The starting design is an antibody Fv modelled against a ribosome hibernation promoting factor from an unclassified member of the Planctomycetota. All structures and binding outcomes described here come from computation, and none has been measured.

Target sequence: MNLQLTCRYGELSDAVREYATRKAERLERRFDGIHGVEMILGVEGGKPKVEIIVSAVRGQKCVAGVTHEDLFGAIDLVVDKIDRQLKRLKDRLHEHHGKRPEPPAQTEE

Starting design: VH: QVQLVQSGAEVKKPGASVKVSCETSGYTLTNYAMSWVRQAPGHGLEWMGWIHPKLDVTNYAQKLQGRVTMTTDTSTSTAYMELRSLRSDDTAVYYCARVEDNSRALDYWGQGTLVTVSS VL: DIQMTQSPSSVSASVGDRVTITCRASQGISKSLAWFQHKPGKAPKLLIYAASSLQSGVPSRFSGSGSGTDFTLTISSLQPEDFATYYCQQGSSSSLTFGQGTRLEIK

Numbering is sequential along each chain. The prefixes H: and L: mark the antibody's heavy and light chains, and unprefixed residues belong to the target.

The Fv surrounds the target loop bearing Arg8 and Tyr9. H:Ala33, H:Trp50, H:His52, H:Leu55, H:Val57, H:Arg104 and L:Ser94 all lie against Tyr9. CDR-H2 also reaches the strand residues Gly42, Val43 and Pro48, while H:Lys54 forms a salt bridge with Glu69 and H:Asp56 a hydrogen bond with Ser13. H:Asn31 and H:Asp101 meet the turn around Gly46. Each variant is built on, and compared with, the best design so far, termed the template.

## Variant 1: CDR-H3

Under H:D101N + H:R104F, the interface is predicted to become stronger. H:Asn101 gives up the aspartate's hydrogen bonds to the backbone of Gly45 and Gly46 and only grazes the target. H:Phe104 loses the arginine's bond to the Arg8 backbone but still rests on Arg8 and Tyr9, and the backbone of L:Gly91, L:Ser92 and L:Ser93 now hydrogen-bonds to Arg8. Replacing a positive charge beside Arg8 with an aromatic ring may help that residue settle against CDR-L3, although neither mutation is tested alone. This variant becomes the template.

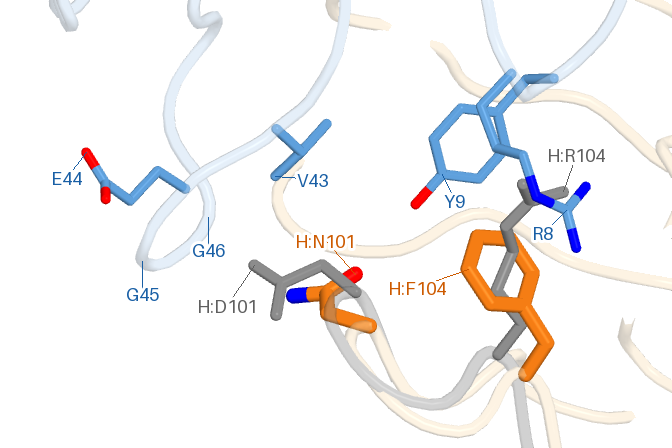
H:D101N + H:R104F near Arg8, Tyr9 and Val43 to Gly46, with old side chains in gray, new ones in orange and target residues in blue. Here and below, any dashes link polar atoms that lie close in one sampled model; the description keeps to bonds found in a majority of the models.

## Variant 2: CDR-H2 and CDR-L3

All told, the H:P53T + L:S92Y variant is computed to bind more strongly. The contacts do not explain why. Neither proline nor threonine at H:53 touches the target consistently, and L:Tyr92 makes the same backbone hydrogen bond to Arg8 as the serine. Both mutations are carried forward.

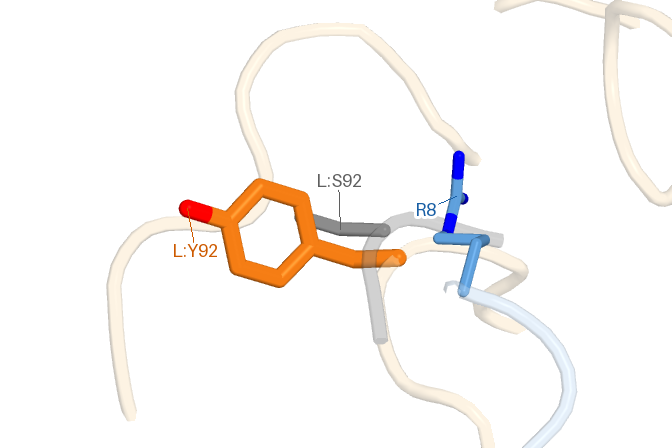
L:S92Y beside Arg8.

## Variant 3: H:59 and L:94

The expectation is that H:N59A + L:S94N weakens binding. H:Asn59 brushes Tyr9 and Gly10, whereas the alanine brushes only Tyr9. L:Asn94 keeps the serine's contact with Tyr9 and extends it to Gly10. These small shifts offer no clear cause, and the template is unchanged.

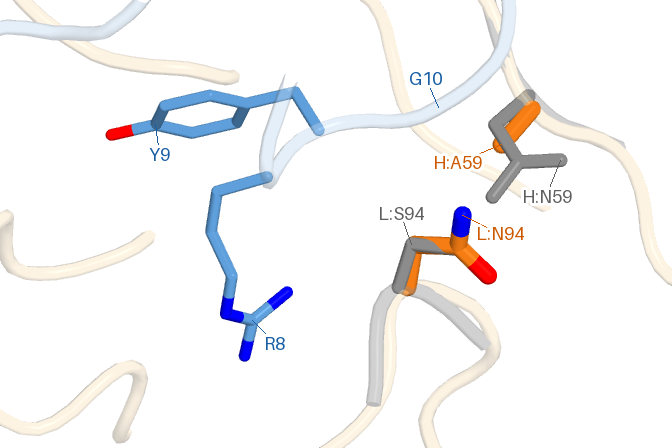
L:S94N + H:N59A with Arg8, Tyr9 and Gly10.

## Variant 4: H:57 and L:91

With H:V57G + L:G91I, the modelled interface becomes much weaker, and no reliable binding mode emerges. In the template, H:Val57 covers Tyr9 and Gly10, and the L:Gly91 backbone bonds to Arg8. Glycine removes that nonpolar cover, while a branched isoleucine might crowd Arg8. Either could account for the loss, and both are discarded.

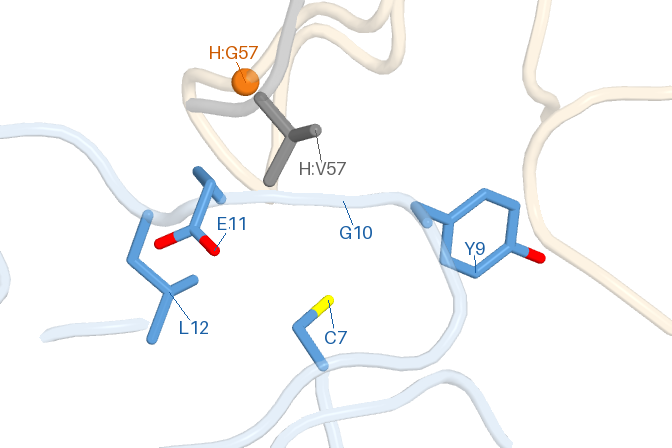
H:V57G near Cys7 and Tyr9 to Leu12, with the variant superposed on the template's pose.

## Variant 5: H:104 and L:92

The H:F104V + L:Y92V variant is predicted to bind far more weakly. H:Val104 still touches Arg8 but no longer reaches Tyr9, and L:Val92 loses the backbone bond to Arg8. New backbone hydrogen bonds, from H:Asn101 to Tyr9 and from H:Asn102 to Arg8, evidently do not compensate. Valine may be too short to span Arg8 and Tyr9 as phenylalanine does. The template keeps both rings.

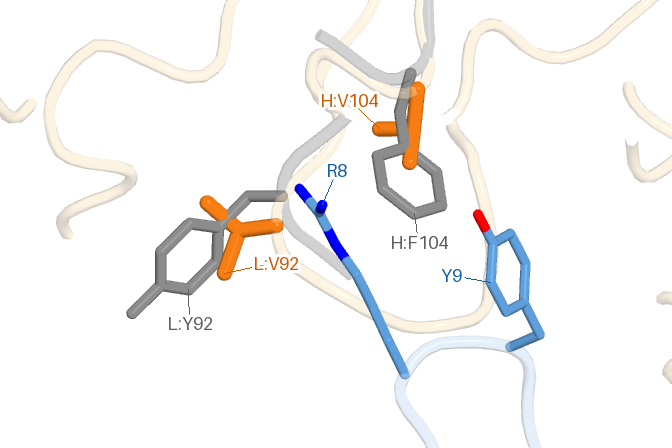
H:F104V + L:Y92V around Arg8 and Tyr9.

## Variant 6: CDR-H1

The calculation indicates that H:N31D + H:A33Y greatly weakens binding, leaving the Fv without a dependable placement. In the template, H:Asn31 lies against Gly46 and H:Ala33 against Tyr9. A tyrosine at H:33 may compete for the space occupied by Tyr9, although the new charge at H:31 could also contribute. Neither mutation is retained.

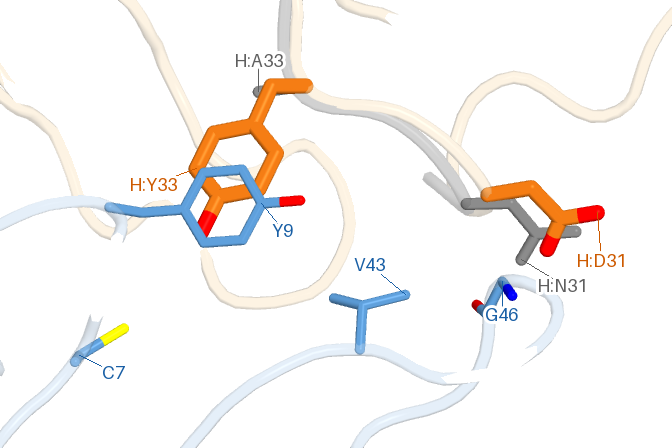
H:A33Y + H:N31D overlaid on the template's pose, with Cys7, Tyr9, Val43 and Gly46.

## Variant 7: H:57 and L:92

Under H:V57L + L:Y92K, the interface is expected to become much weaker. The complex is too uncertain for new contacts to be assigned. Leucine may fit less well than valine over Tyr9 and Gly10, and lysine puts a positive charge where the L:92 backbone bonds to the positive Arg8. The template stands.

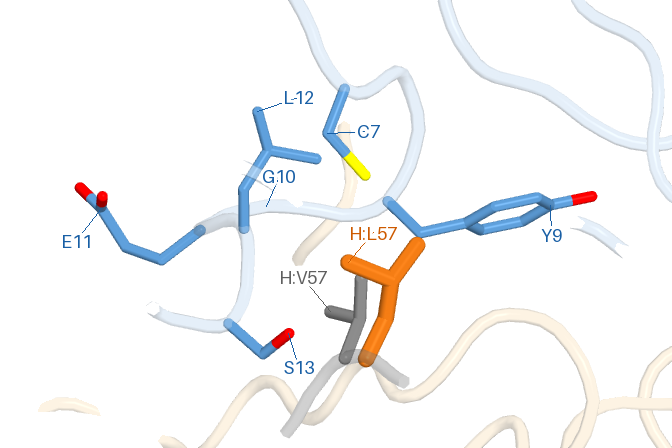
H:V57L alongside Cys7 and Tyr9 to Ser13.

## Variant 8: H:31 and H:55

Overall, the H:N31M + H:L55M variant binds more weakly in the model. H:Met31 touches Gly46 as the asparagine does. H:Met55 keeps the leucine's contacts with Gly42, Val43 and Pro48 and reaches Leu41 and Leu71, but leaves Tyr9. The neighbouring H:Lys54 switches its hydrogen bond from the Gly46 backbone to that of Glu69. Wider reach may be a poor exchange for contact with Tyr9, and the variant is set aside.

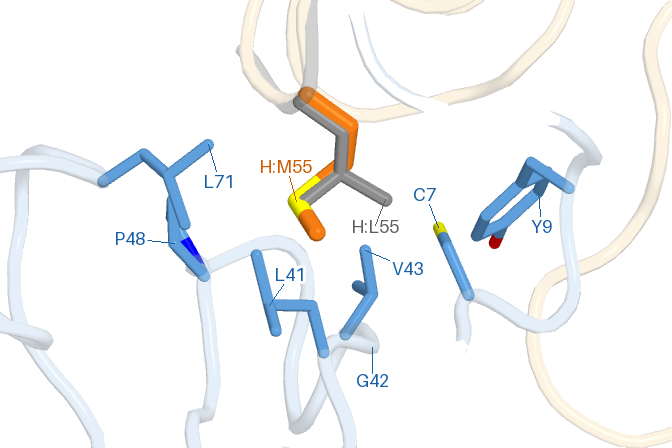
H:L55M among Tyr9, Leu41, Gly42, Val43, Pro48 and Leu71.

## Variant 9: L:32 and L:91

The prediction is that L:S32V + L:G91E weakens binding substantially. L:Ser32 has no persistent target contact, and the valine only skims Arg8. L:Glu91 preserves the glycine's backbone bond to Arg8 but gains no salt bridge, despite the opposite charges. The contacts leave so large a loss unexplained, and the template remains.

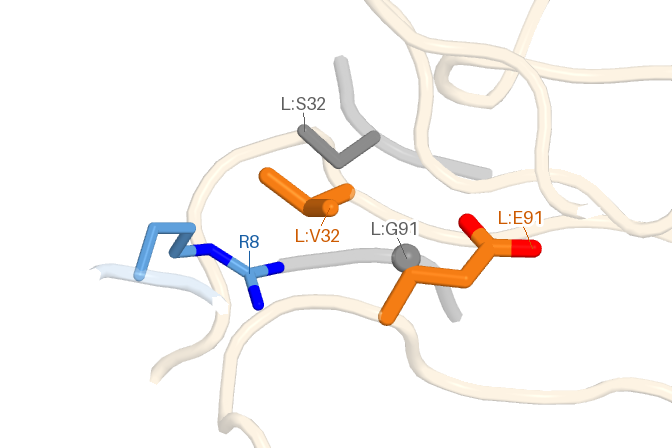
L:G91E + L:S32V next to Arg8.

## Variant 10: H:52 and H:56

With H:H52F + H:D56G, the computed interface becomes far weaker. H:Phe52 lies against Tyr9 and Val43 just as the histidine does, and H:Asn101 now rests on Val43. H:Gly56, however, loses the aspartate's hydrogen bond to Ser13 and nearly all contact with it. Having no side chain at H:56 may loosen this edge of the interface, or the polar ring at H:52 may be missed. Both mutations are dropped.

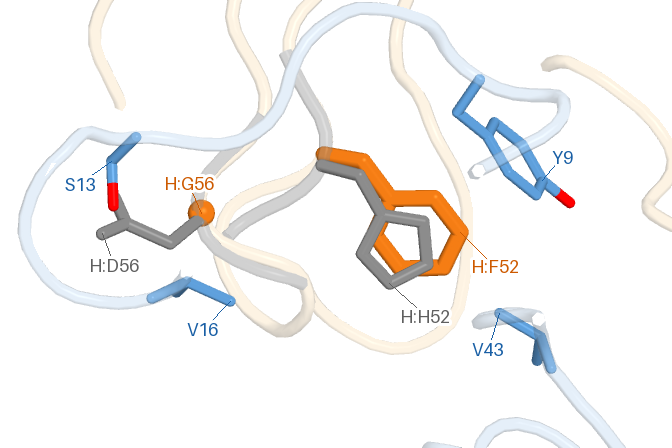
H:H52F + H:D56G with Tyr9, Ser13, Val16 and Val43.

## Variant 11: H:55 and L:92

Taken together, H:L55F + L:Y92L give a variant predicted to bind much more weakly, with no trustworthy docking arrangement. The template's H:Leu55 nestles among Tyr9, Gly42, Val43 and Pro48, where a rigid ring may not fit. L:Tyr92 bonds to Arg8 through its backbone, so the effect of leucine there is harder to judge. The template is kept.

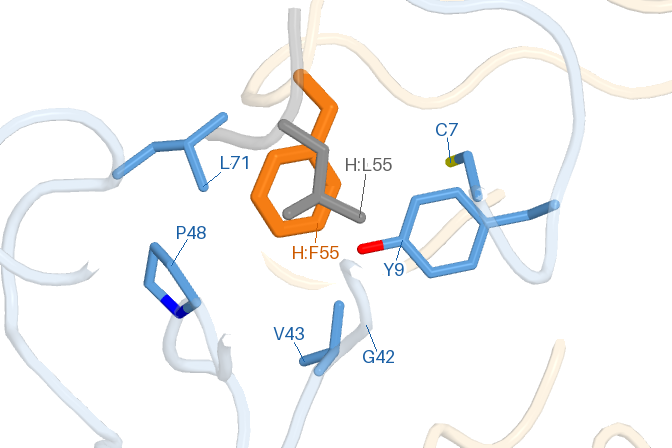
H:L55F near Tyr9, Gly42, Val43, Pro48 and Leu71.

## Variant 12: L:32 and L:94

The model suggests that L:S32K + L:S94R leaves binding about unchanged. L:Lys32, like the serine, stays clear of the target. L:Arg94 trades contact with Tyr9 for contact with Gly10, a hydrogen bond to the Cys7 backbone and a salt bridge with Glu11. Such polar contacts may only repay the cost of displacing water. The variant is not adopted.

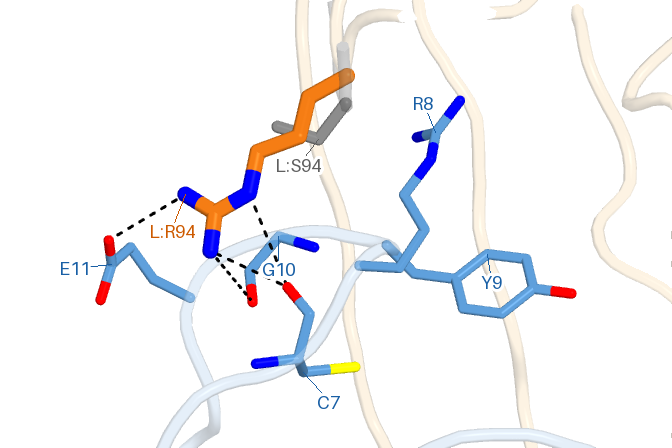
L:S94R beside the target segment from Cys7 to Glu11.

## Variant 13: H:54 and L:91

Under H:K54Y + L:G91I, the interface is predicted to become much weaker, and the Fv's position is uncertain. The template's H:Lys54 bonds to the Gly46 backbone, lies along Pro48 and pairs with Glu69, a charge interaction that tyrosine cannot supply. Yet L:G91I, at a position that bonds to Arg8, also occurs in variant 4 and could explain both losses. Neither mutation is kept.

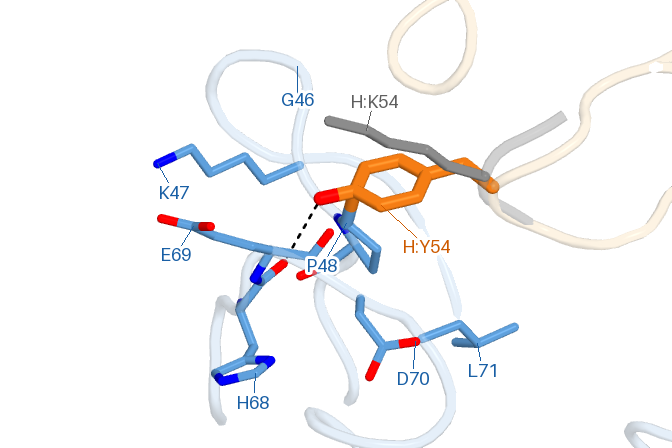
H:K54Y near Gly46, Pro48 and His68 to Leu71.

## Variant 14: H:33 and H:55

On balance, the H:A33W + H:L55I variant is expected to bind far more weakly, and it yields no credible complex. Both original residues touch Tyr9. Tryptophan, like tyrosine in variant 6, is probably too large to replace H:Ala33, while isoleucine branches closer to the backbone than leucine and may fit poorly against Val43 and Pro48. The template is unaltered.

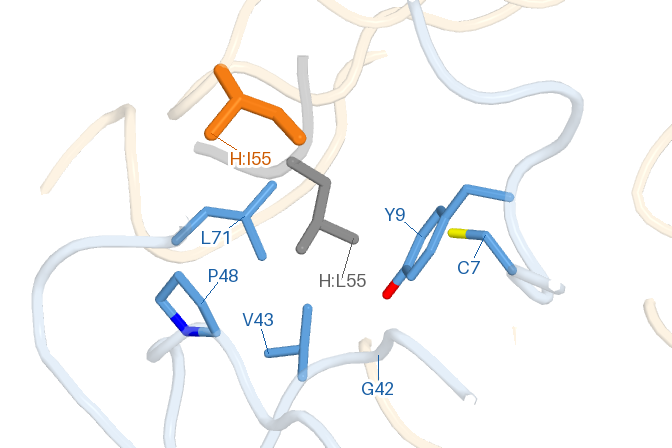
H:L55I with Tyr9, Gly42, Val43, Pro48 and Leu71, after superposition of the variant on the template's pose.

## Variant 15: H:50 and H:56

The prediction is that H:W50I + H:D56Y strengthens binding. H:Ile50 loses the tryptophan's hydrogen bond to the Tyr9 backbone and keeps only a glancing contact. H:Tyr56 leaves Ser13 and settles against Val16, Leu71 and Phe72, a hydrophobic patch on the target's helices. A backbone bond to Arg8 appears at H:Asn102 and disappears at L:Tyr92. Covering the patch is the likeliest source of the gain, though the two mutations are not separated. This variant becomes the template.

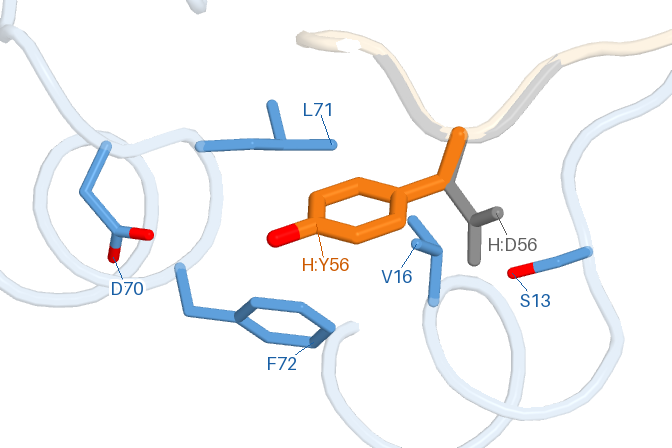
H:D56Y with Ser13, Val16, Asp70, Leu71 and Phe72.

## Variant 16: CDR-L3

With L:G91E + L:S94G, the modelled interface becomes neither stronger nor weaker. L:Glu91 retains the backbone bond to Arg8, and L:Gly94 exchanges contact with Tyr9 for a backbone-to-backbone bond with Arg8. The backbones of H:Ser103 and L:Tyr92 also bond to Arg8, and H:Asn59 to the Tyr9 backbone, without net benefit. Glutamate is tolerated at L:91 here, so the loss in variant 9 may reflect L:S32V or the earlier template. The current template is retained.

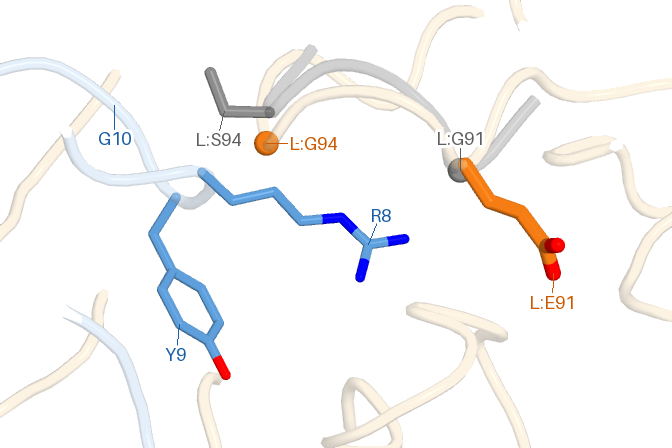
L:S94G + L:G91E beside Arg8, Tyr9 and Gly10.

## The final design and the target's preferences

The best design is variant 15, which carries H:W50I + H:P53T + H:D56Y + H:D101N + H:R104F + L:S92Y. Its interface is modelled with confidence, and it is predicted to bind far more strongly than the starting design.

Final design: VH: QVQLVQSGAEVKKPGASVKVSCETSGYTLTNYAMSWVRQAPGHGLEWMGIIHTKLYVTNYAQKLQGRVTMTTDTSTSTAYMELRSLRSDDTAVYYCARVENNSFALDYWGQGTLVTVSS VL: DIQMTQSPSSVSASVGDRVTITCRASQGISKSLAWFQHKPGKAPKLLIYAASSLQSGVPSRFSGSGSGTDFTLTISSLQPEDFATYYCQQGYSSSLTFGQGTRLEIK

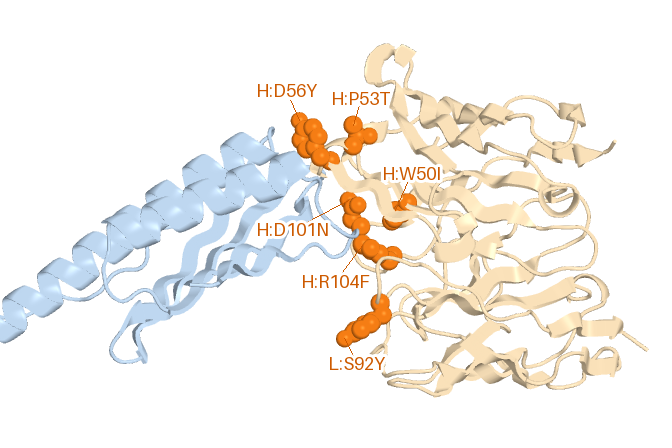
The whole final complex, with the target in pale blue, the binder in pale orange and side chains that differ from the start as orange spheres.

Because every variant pairs two mutations, preferences at single positions remain inferences. The predictions favor a close enclosure of Tyr9, with small H:Ala33, histidine at H:52, aliphatic H:Leu55 and H:Val57, and an aromatic H:Phe104 that also spans Arg8. Arg8 is further held by backbone hydrogen bonds from L:Gly91 and H:Asn102. Around this core, the predictions favor lysine at H:54, against Gly46 and Pro48, and an aromatic H:Tyr56 on Val16, Leu71 and Phe72. Tyrosine at L:92 also fares better than valine, lysine or leucine, for unclear reasons.

The changes to avoid, by the same predictions, are large rings at H:33, reshaping of H:Leu55 or H:Val57, shortening of H:Phe104, glycine at H:56 and isoleucine at L:91. Extra polar contacts around CDR-L3 do not guarantee a computed gain, and the favored design instead combines snug packing around Arg8 and Tyr9 with coverage of the neighbouring hydrophobic patch.